Student: The target is a putative PadR family transcriptional regulator from Actinomycetes.

Target sequence: MADQTWPGDWLRGPLVLAVMRILLDGPTYGYAIGTRLEEAGLGSIKGGTLYPLLSRLDASGLVVTQWEQGEGGPGRKYFELTPEGRADFAARSAQWCEFARLTTTFIGEAGS

Starting antibody Fv: VH: EVQLVESGGGLVQPGGSLRLSCAASGFTFTIDYVHWVRQAPGKGLEWVAAISRSRGTTYYADSVKGRFTISADTSKNTAYLQMNSLRAEDTAVYYCSRYPPDKFSLVWGQGTLVTVSS VL: DIQMTQSPSSLSASVGDRVTITCRASQDNVYSVAWYQQKPGKAPKLLIYSTDRLQSGVPSRFSGSRSGTDFTLTISSLQPEDFATYYCQQRDYLTYTFGQGTKVEIK

Co-folded model of the target and the binder:
């Protein structure tokens, strides 16, 4: 299964939206977010990228971080969208999709 | 493995009150979001209420707003649905369900029957 | 308040048939749904989450899709154990709602 990698510059903008899209399905752990991103074709996102992104979302009030003590194992942090995060995702994802549409059209149609 | 057990159902007259309990058992974890969903005999599923215990917020379907109160007791790993001013149309099997991390789905109990009848 | 309108309310089909059930959201801000199977006397069982992702242990004949505000559950080749009632549920907004259900009967 492929080593699909994208230039990091391309991922900076939409990665936060992809993470929030995953959290729309419910609270989950960072490793599960990473797995979902890879399954979506966005490549293997390292914890050194993913966790600071989640921390910034938490600081902005768009995500909350909670702790769950696991039976027989170490506790784990899990992440959940806030109502503000759901609203922010709705607004910003619409804006991103329009930007992506325009950019794709412009780049792909020389002299249009 | 988490199991959910609802209790507190029974027969009650219109205008009466009843309190349902939802206890989690199995592996221990913090209950944060708990939902109540009901199913009237021969009818579909109807979401009733939810609570986020960590945020102290509650949500209710319009059909029960003002009559039902959802609450939780973290120390007992239990959630409650206080049902007041009961009506015949509240007759249903009441399920509690939880949204555990990394399951991407609600986990369901077996349900408890509430019958509101004269 | 978001409404999830499910159709048809019931259907009869033969083993091996392709069955399609549709759930329409009343608003375009529903991004994903879950699909549940319920057999008489049992709690609902998750089949599909996040619109098109198959739950572990669910046969691959089940699939989900979205087109605009229409969400679809498909059973590619109906089996006798698929006799049940199916529900969609929206989960990505502040209130949670279910469709009215579709009863699938095997001829």
């Amino acid at each position: 299964m492929a080593d699909q990698t994208w230039p990091g510059d391309w991922l900076r903008g939409p990665l936060v939206l992809a993470v929030m899209r995953i959290l729309l399905d419910g609270p989950t752990y960072g490793y599960a977010i990473g797995t979902r991103l890879e399954e979506a074709g966005l490549g293997s996102i390292k914890g050194g990228t993913l966790y600071p992104l989640l921390s910034r979302l938490d600081a902005s009030g768009l995500v909350v971080t909670q702790w769950e003590q696991g039976e027989g194992g170490p506790g784990r942090k899990y992440f959940e969208l806030t109502p503000e995060g759901r609203a922010d995702f709705a607004a910003r994802s619409a804006q991103w999709c329009e930007f992506a549409r325009l950019t794709t059209t412009f780049i792909g149609e020389a002299g249009s | 493995e988490v199991q959910l057990v609802e209790s507190g159902g029974g027969l009650v007259q219109p205008g009466g009150s009843l309190r349902l309990s939802c206890a989690a058992s199995g592996f221990t974890f913090t209950i944060d979001y708990v939902h109540w969903v009901r199913q009237a005999p021969g009818k579909g599923l109807e979401w009733v209420a939810a609570i986020s215990r960590s945020r102290g917020t509650t949500y209710y379907a319009d059909s029960v707003k003002g009559r039902f109160t959802i609450s939780a007791d973290t120390s007992k790993n239990t959630a409650y649905l206080q049902m007041n001013s009961l009506r015949a149309e509240d007759t249903a099997v009441y399920y509690c369900s939880r949204y555990p991390p990394d399951k991407f789905s609600l986990v369901w109990g077996q349900g408890t029957l509430v019958t509101v009848s004269s | 308040d978001i409404q999830m309108t499910q159709s048809p309310s019931s259907l009869s089909a033969s083993v091996g048939d392709r069955v399609t059930i549709t759930c329409r959201a009343s608003q375009d801000n529903v991004y994903s749904v879950a699909w549940y199977q319920q057999k008489p006397g049992k709690a609902p069982k998750l089949l599909i989450y996040s619109t098109d992702r198959l739950q572990s242990g669910v046969p691959s004949r089940f699939s989900g899709s979205r087109s605009g505000t229409d969400f679809t559950l498909t059973i590619s080749s109906l089996q006798p154990e698929d006799f049940a009632t199916y529900y969609c549920q929206q989960r990505d907004y502040l209130t949670y709602t279910f469709g009215q259900g579709t009863k699938v009967e095997i001829k």

Tutor: Every structure and binding effect here is a computational prediction, not a measurement.

Student: I number each chain sequentially, marking binder residues H: (heavy) or L: (light) and leaving target residues bare. What do H:P100L, L:Y49W and L:Y93E do?

Tutor: Together they are predicted to be strongly beneficial, and this mutant becomes the reference. Framework residue L:W49 rests against R36, which the tyrosine did not hold; a broad indole plausibly suits arginine's flat, charged end. H:L100 has no stable contact, and L:E93 only grazes P83 and R86. The pose shifts, adding a hydrogen bond from H:T30 to E68. No mutation can claim the gain alone.

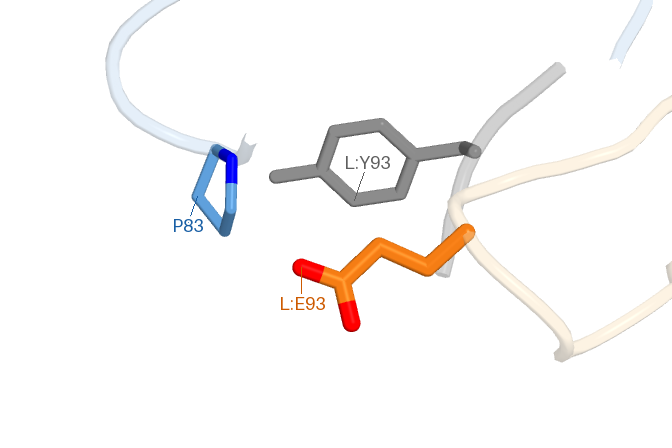
L:Y93E near P83, with the old side chain overlaid in gray, the new one in orange and the target in blue. These views use one predicted model apiece and draw its polar contacts as dashes; the text goes by what most predictions agree on, which may be fewer bonds.

Student: What about H:P101S with H:D102S?

Tutor: They are expected to hurt badly. Both original CDR-H3 residues lie against Y29, and the H:P101 backbone hydrogen-bonds to T28. The mutant cannot be placed reliably; perhaps serines loosen the loop and cover the aromatic ring less well.

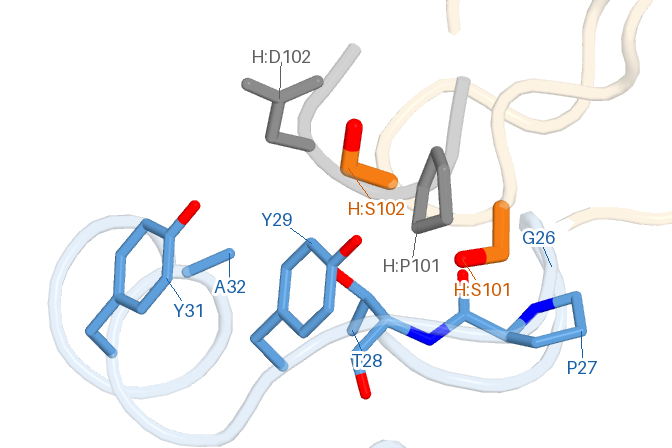
H:P101S and H:D102S overlaid on the reference pose, beside T28 and Y29.

Student: And H:V34I, H:F104G and L:W49Y?

Tutor: That mutant is less likely to bind, by the model. In CDR-H3, H:F104 nestles among I22, D25, G26, T28 and R36, and glycine gives up that packing. L:Y49 also lets go of R36, while neither H:V34 nor H:I34 engages the target. Uncovering the R36 patch is a likely cost.

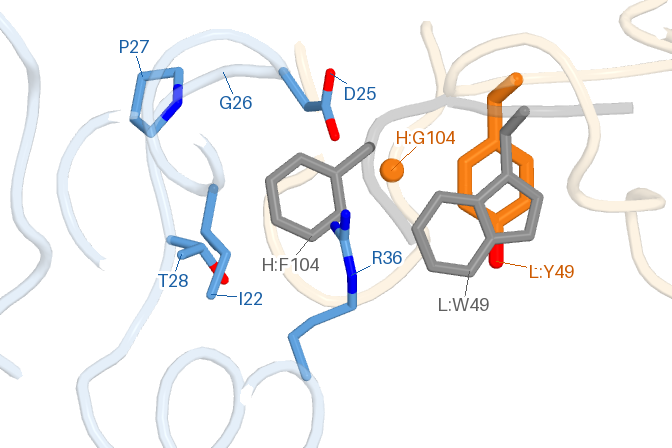
H:F104G and L:W49Y near I22, D25, T28 and R36.

Student: How do H:T30D and L:R53E fare?

Tutor: They are predicted to be strongly deleterious. L:R53, in CDR-L2, forms a salt bridge with E39, though it sits near the positive R36. Glutamate instead confronts E39 with a like charge. In CDR-H1, H:D30 loses the hydrogen bond to E68, and the pose moves. Both new acids approach target acids, suggesting repulsion.

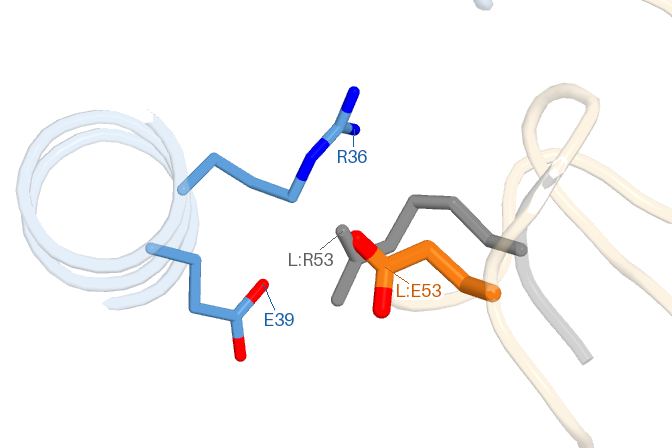
L:R53E beside R36 and E39.

Student: What happens with H:Y33W, H:P101M, H:F104H and L:W49D?

Tutor: By the model, binding becomes much less likely. The mutations remove the H:Y33 hydroxyl near Y78, the proline against Y29, and the phenyl and indole rings around R36. No dependable pose emerges, so the damage cannot be apportioned.

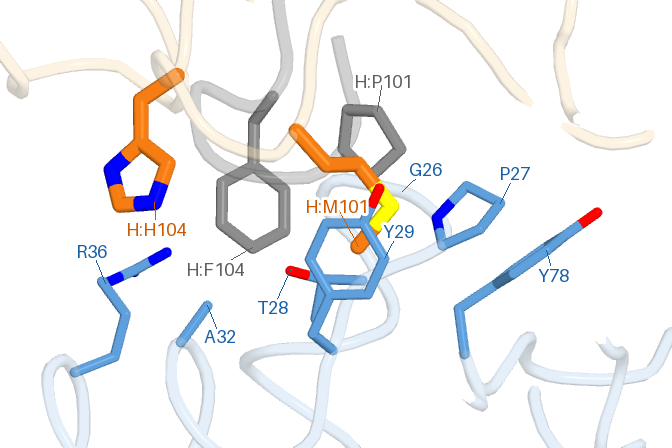
H:F104H and H:P101M overlaid on the reference pose, near T28, Y29 and R36.

Student: And H:R55K, H:D102G and L:R91G?

Tutor: Expect these to hurt greatly. In the reference, H:R55 of CDR-H2 pairs with E80, H:D102 touches Y29, and L:R91 of CDR-L3 leans on P27. Lysine keeps the charge, whereas the glycines remove side chains and may slacken both loops, but the mutant's placement is too uncertain to confirm that.

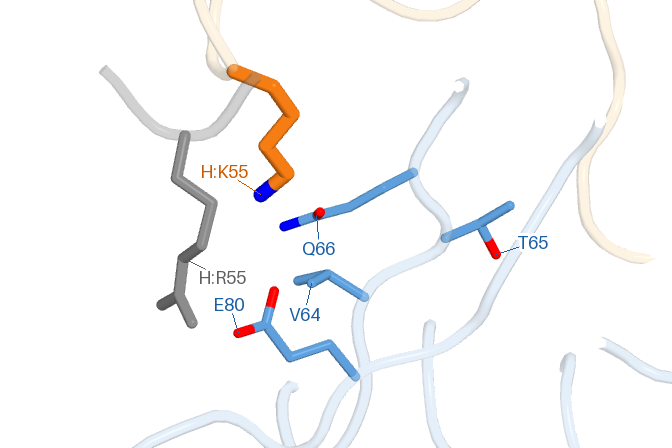
H:R55K near V64, Q66 and E80.

Student: What do H:Y33I and L:S50D do?

Tutor: The pair is predicted to be highly deleterious. H:Y33 covers P27 and hydrogen-bonds to Y78, a bond isoleucine's side chain cannot make. L:S50 bonds to both D25 and R36; aspartate might suit R36 yet repel D25. Without a trustworthy pose, these remain inferences.

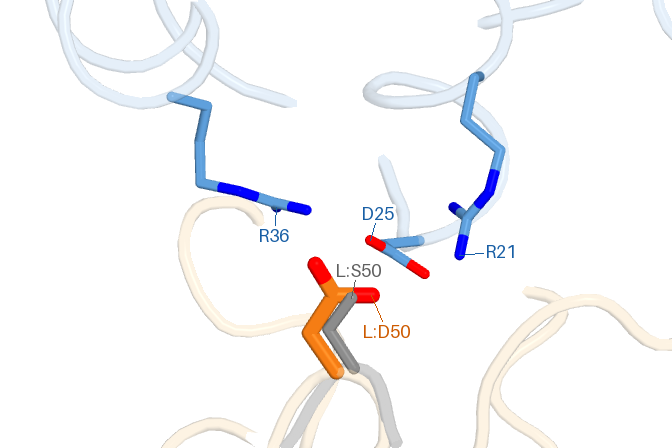
L:S50D overlaid on the reference pose, among R21, D25 and R36.

Student: How about H:F104Y with L:Y31I?

Tutor: This mutant is far less likely to bind, by the model. H:Y104 keeps D25, G26 and T28 but loses I22 and R36, so the added hydroxyl may fit poorly. In CDR-L1, L:I31 touches R21 and L24 but lacks the tyrosine's contact with F89 and its backbone bond to R21. Either mutation could be responsible.

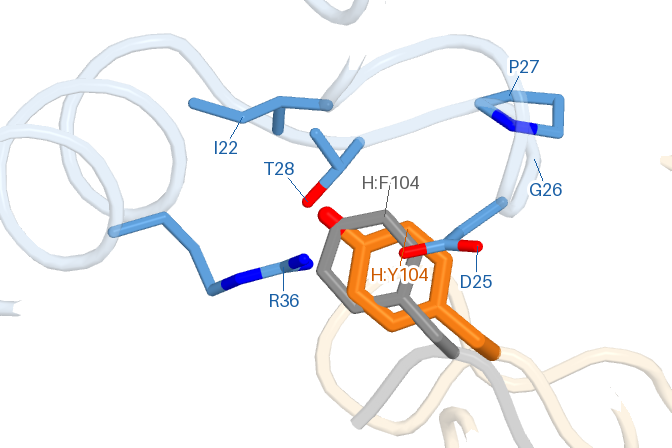
H:F104Y among I22, D25, T28 and R36.

Student: What follows from H:S54N, H:Y99V, H:P101L and L:Y31G?

Tutor: They are expected to hurt severely. H:Y99 lies over G26 and P27 and bonds to the P27 backbone, probably beyond valine's reach. The other mutations replace residues that contact Y78, Y29 and the L24/F89 patch. The model finds no convincing arrangement for this mutant.

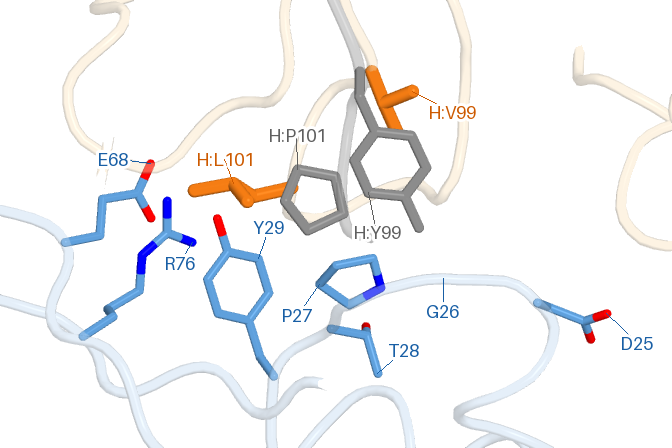
H:P101L and H:Y99V overlaid on the reference pose, near G26, P27 and Y29.

Student: And H:T30Y, H:F104E and L:W49R?

Tutor: A strongly deleterious effect is predicted. The pose is unresolved, but the reference geometry would put glutamate near D25 and arginine against R36, replacing aromatic packing with possible repulsion. The threonine that bonds to E68 is gone too.

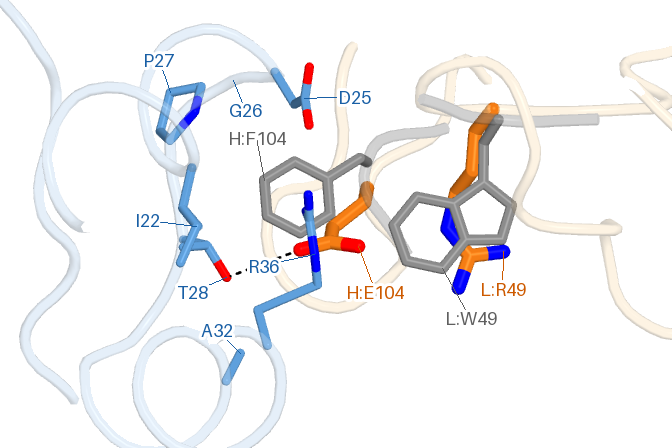
H:F104E and L:W49R near I22, D25 and R36.

Student: What about H:F29N, H:T30K, L:W49Q and L:R53H?

Tutor: These are expected to help, and the mutant becomes the reference. H:N29 hydrogen-bonds to E68, where phenylalanine had no lasting contact. H:K30 trades threonine's E68 bond for backbone pairing with Q69 and lies against E71, whose backbone now pairs with H:T28. Lysine plausibly suits this acidic stretch. L:Q49 and L:H53 only brush the target; losing the E39 salt bridge may be offset by less repulsion from R36.

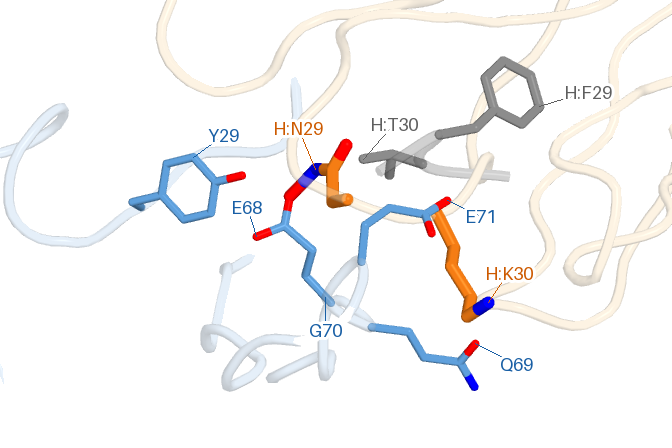
H:T30K and H:F29N alongside E68, Q69 and E71.

Student: From there, what do H:K30T, L:Q49W and L:H53R do?

Tutor: They make binding much less likely, by the model. The R36 packing and E39 salt bridge return, but the pose shifts and the backbone pairing with Q69 and E71 disappears. Since H:N29 remains, it seems insufficient by itself to explain the previous gain.

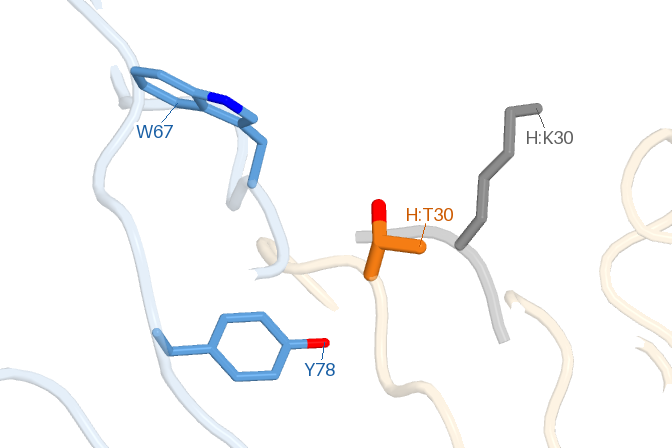
H:K30T near W67 and Y78, with the reference overlaid on the new pose.

Student: How do H:K30S, H:K103D, H:F104G and L:Q49Y fare?

Tutor: The combination is predicted to be very deleterious. H:K103 and L:Q49 have little direct contact to lose, so suspicion falls on removing the lysine beside Q69 and E71 and the ring between I22 and R36. There is no reliable pose to check this against.

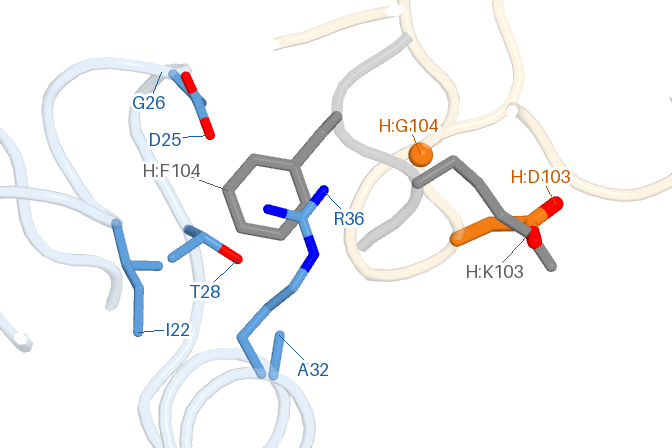
H:F104G and H:K103D overlaid on the reference pose, near I22, D25 and R36.

Student: And H:K30T, H:F104G and L:D92Y?

Tutor: They too are expected to hurt badly. Besides losing the same lysine and ring, the mutant lacks the CDR-L3 acid that forms a salt bridge with R86. Its placement is uncertain, and any of these losses could matter.

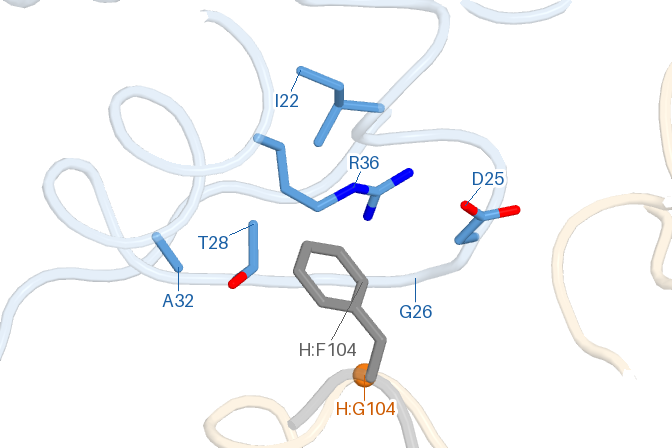
H:F104G near I22, D25, T28 and R36.

Student: What about H:S54A with L:Q49W?

Tutor: This pair is predicted to be beneficial and joins the reference. H:A54 stays against Q66 but gives up serine's hydrogen bond to Y78, while L:W49 restores packing with R36. The tryptophan is the more obvious explanation, though not isolated here; the contacts show no reason for alanine to help.

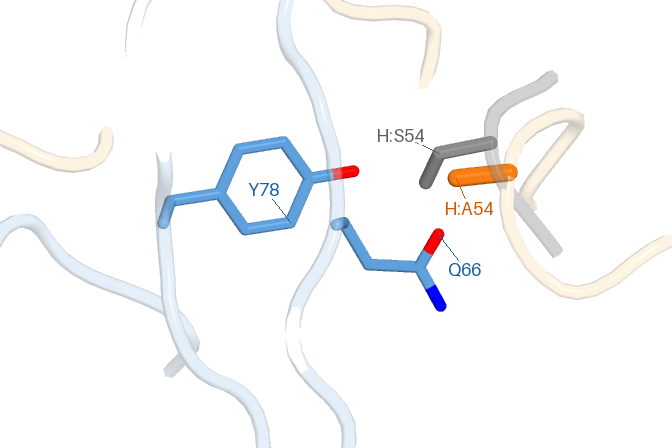
H:S54A beside Q66 and Y78.

Student: Which design comes out best overall?

Tutor: That latest mutant, which the model places confidently and finds far more likely to bind than the start. It carries H:F29N, H:T30K, H:S54A, H:P100L, L:Y49W, L:R53H and L:Y93E.

Its sequence: VH: EVQLVESGGGLVQPGGSLRLSCAASGFTNKIDYVHWVRQAPGKGLEWVAAISRARGTTYYADSVKGRFTISADTSKNTAYLQMNSLRAEDTAVYYCSRYLPDKFSLVWGQGTLVTVSS VL: DIQMTQSPSSLSASVGDRVTITCRASQDNVYSVAWYQQKPGKAPKLLIWSTDHLQSGVPSRFSGSRSGTDFTLTISSLQPEDFATYYCQQRDELTYTFGQGTKVEIK

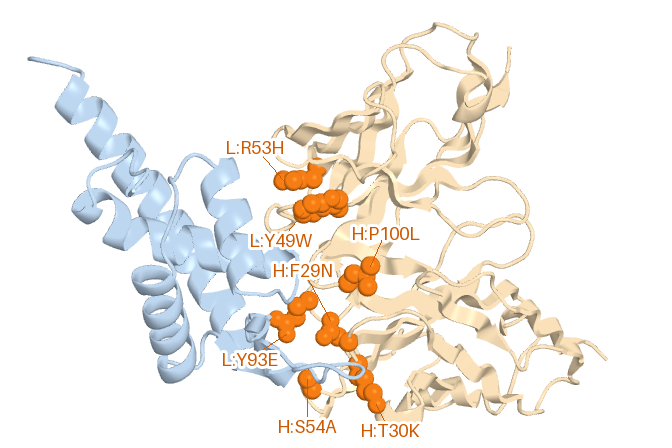
The final complex, with the target pale blue, the binder pale orange and the mutated side chains as orange spheres.

Student: So what does this target want from a binder?

Tutor: The predictions favor aromatic cover around the D25 to Y29 stretch and its neighboring helices: H:F104 against I22 and R36, L:W49 on R36, H:Y99 over G26 and P27, and L:Y31 against L24 and F89. H:P101 and H:D102 sit on Y29, while the small hydroxyl side chains of L:S32 and L:S50 bond to D25.

Along E68 to E71, they favor polar H:N29 with positive H:K30, in a loop that pairs backbone to backbone. Elsewhere, H:R55 complements E80, L:D92 complements R86, H:A54 suffices at Q66, and L:H53 bonds to E39.

They disfavor mutants that put acids beside D25, E39 or E68, swap contacting loop residues for glycine, or replace H:F104 or H:P101. Because every mutant combines mutations, these preferences for individual positions are inferences.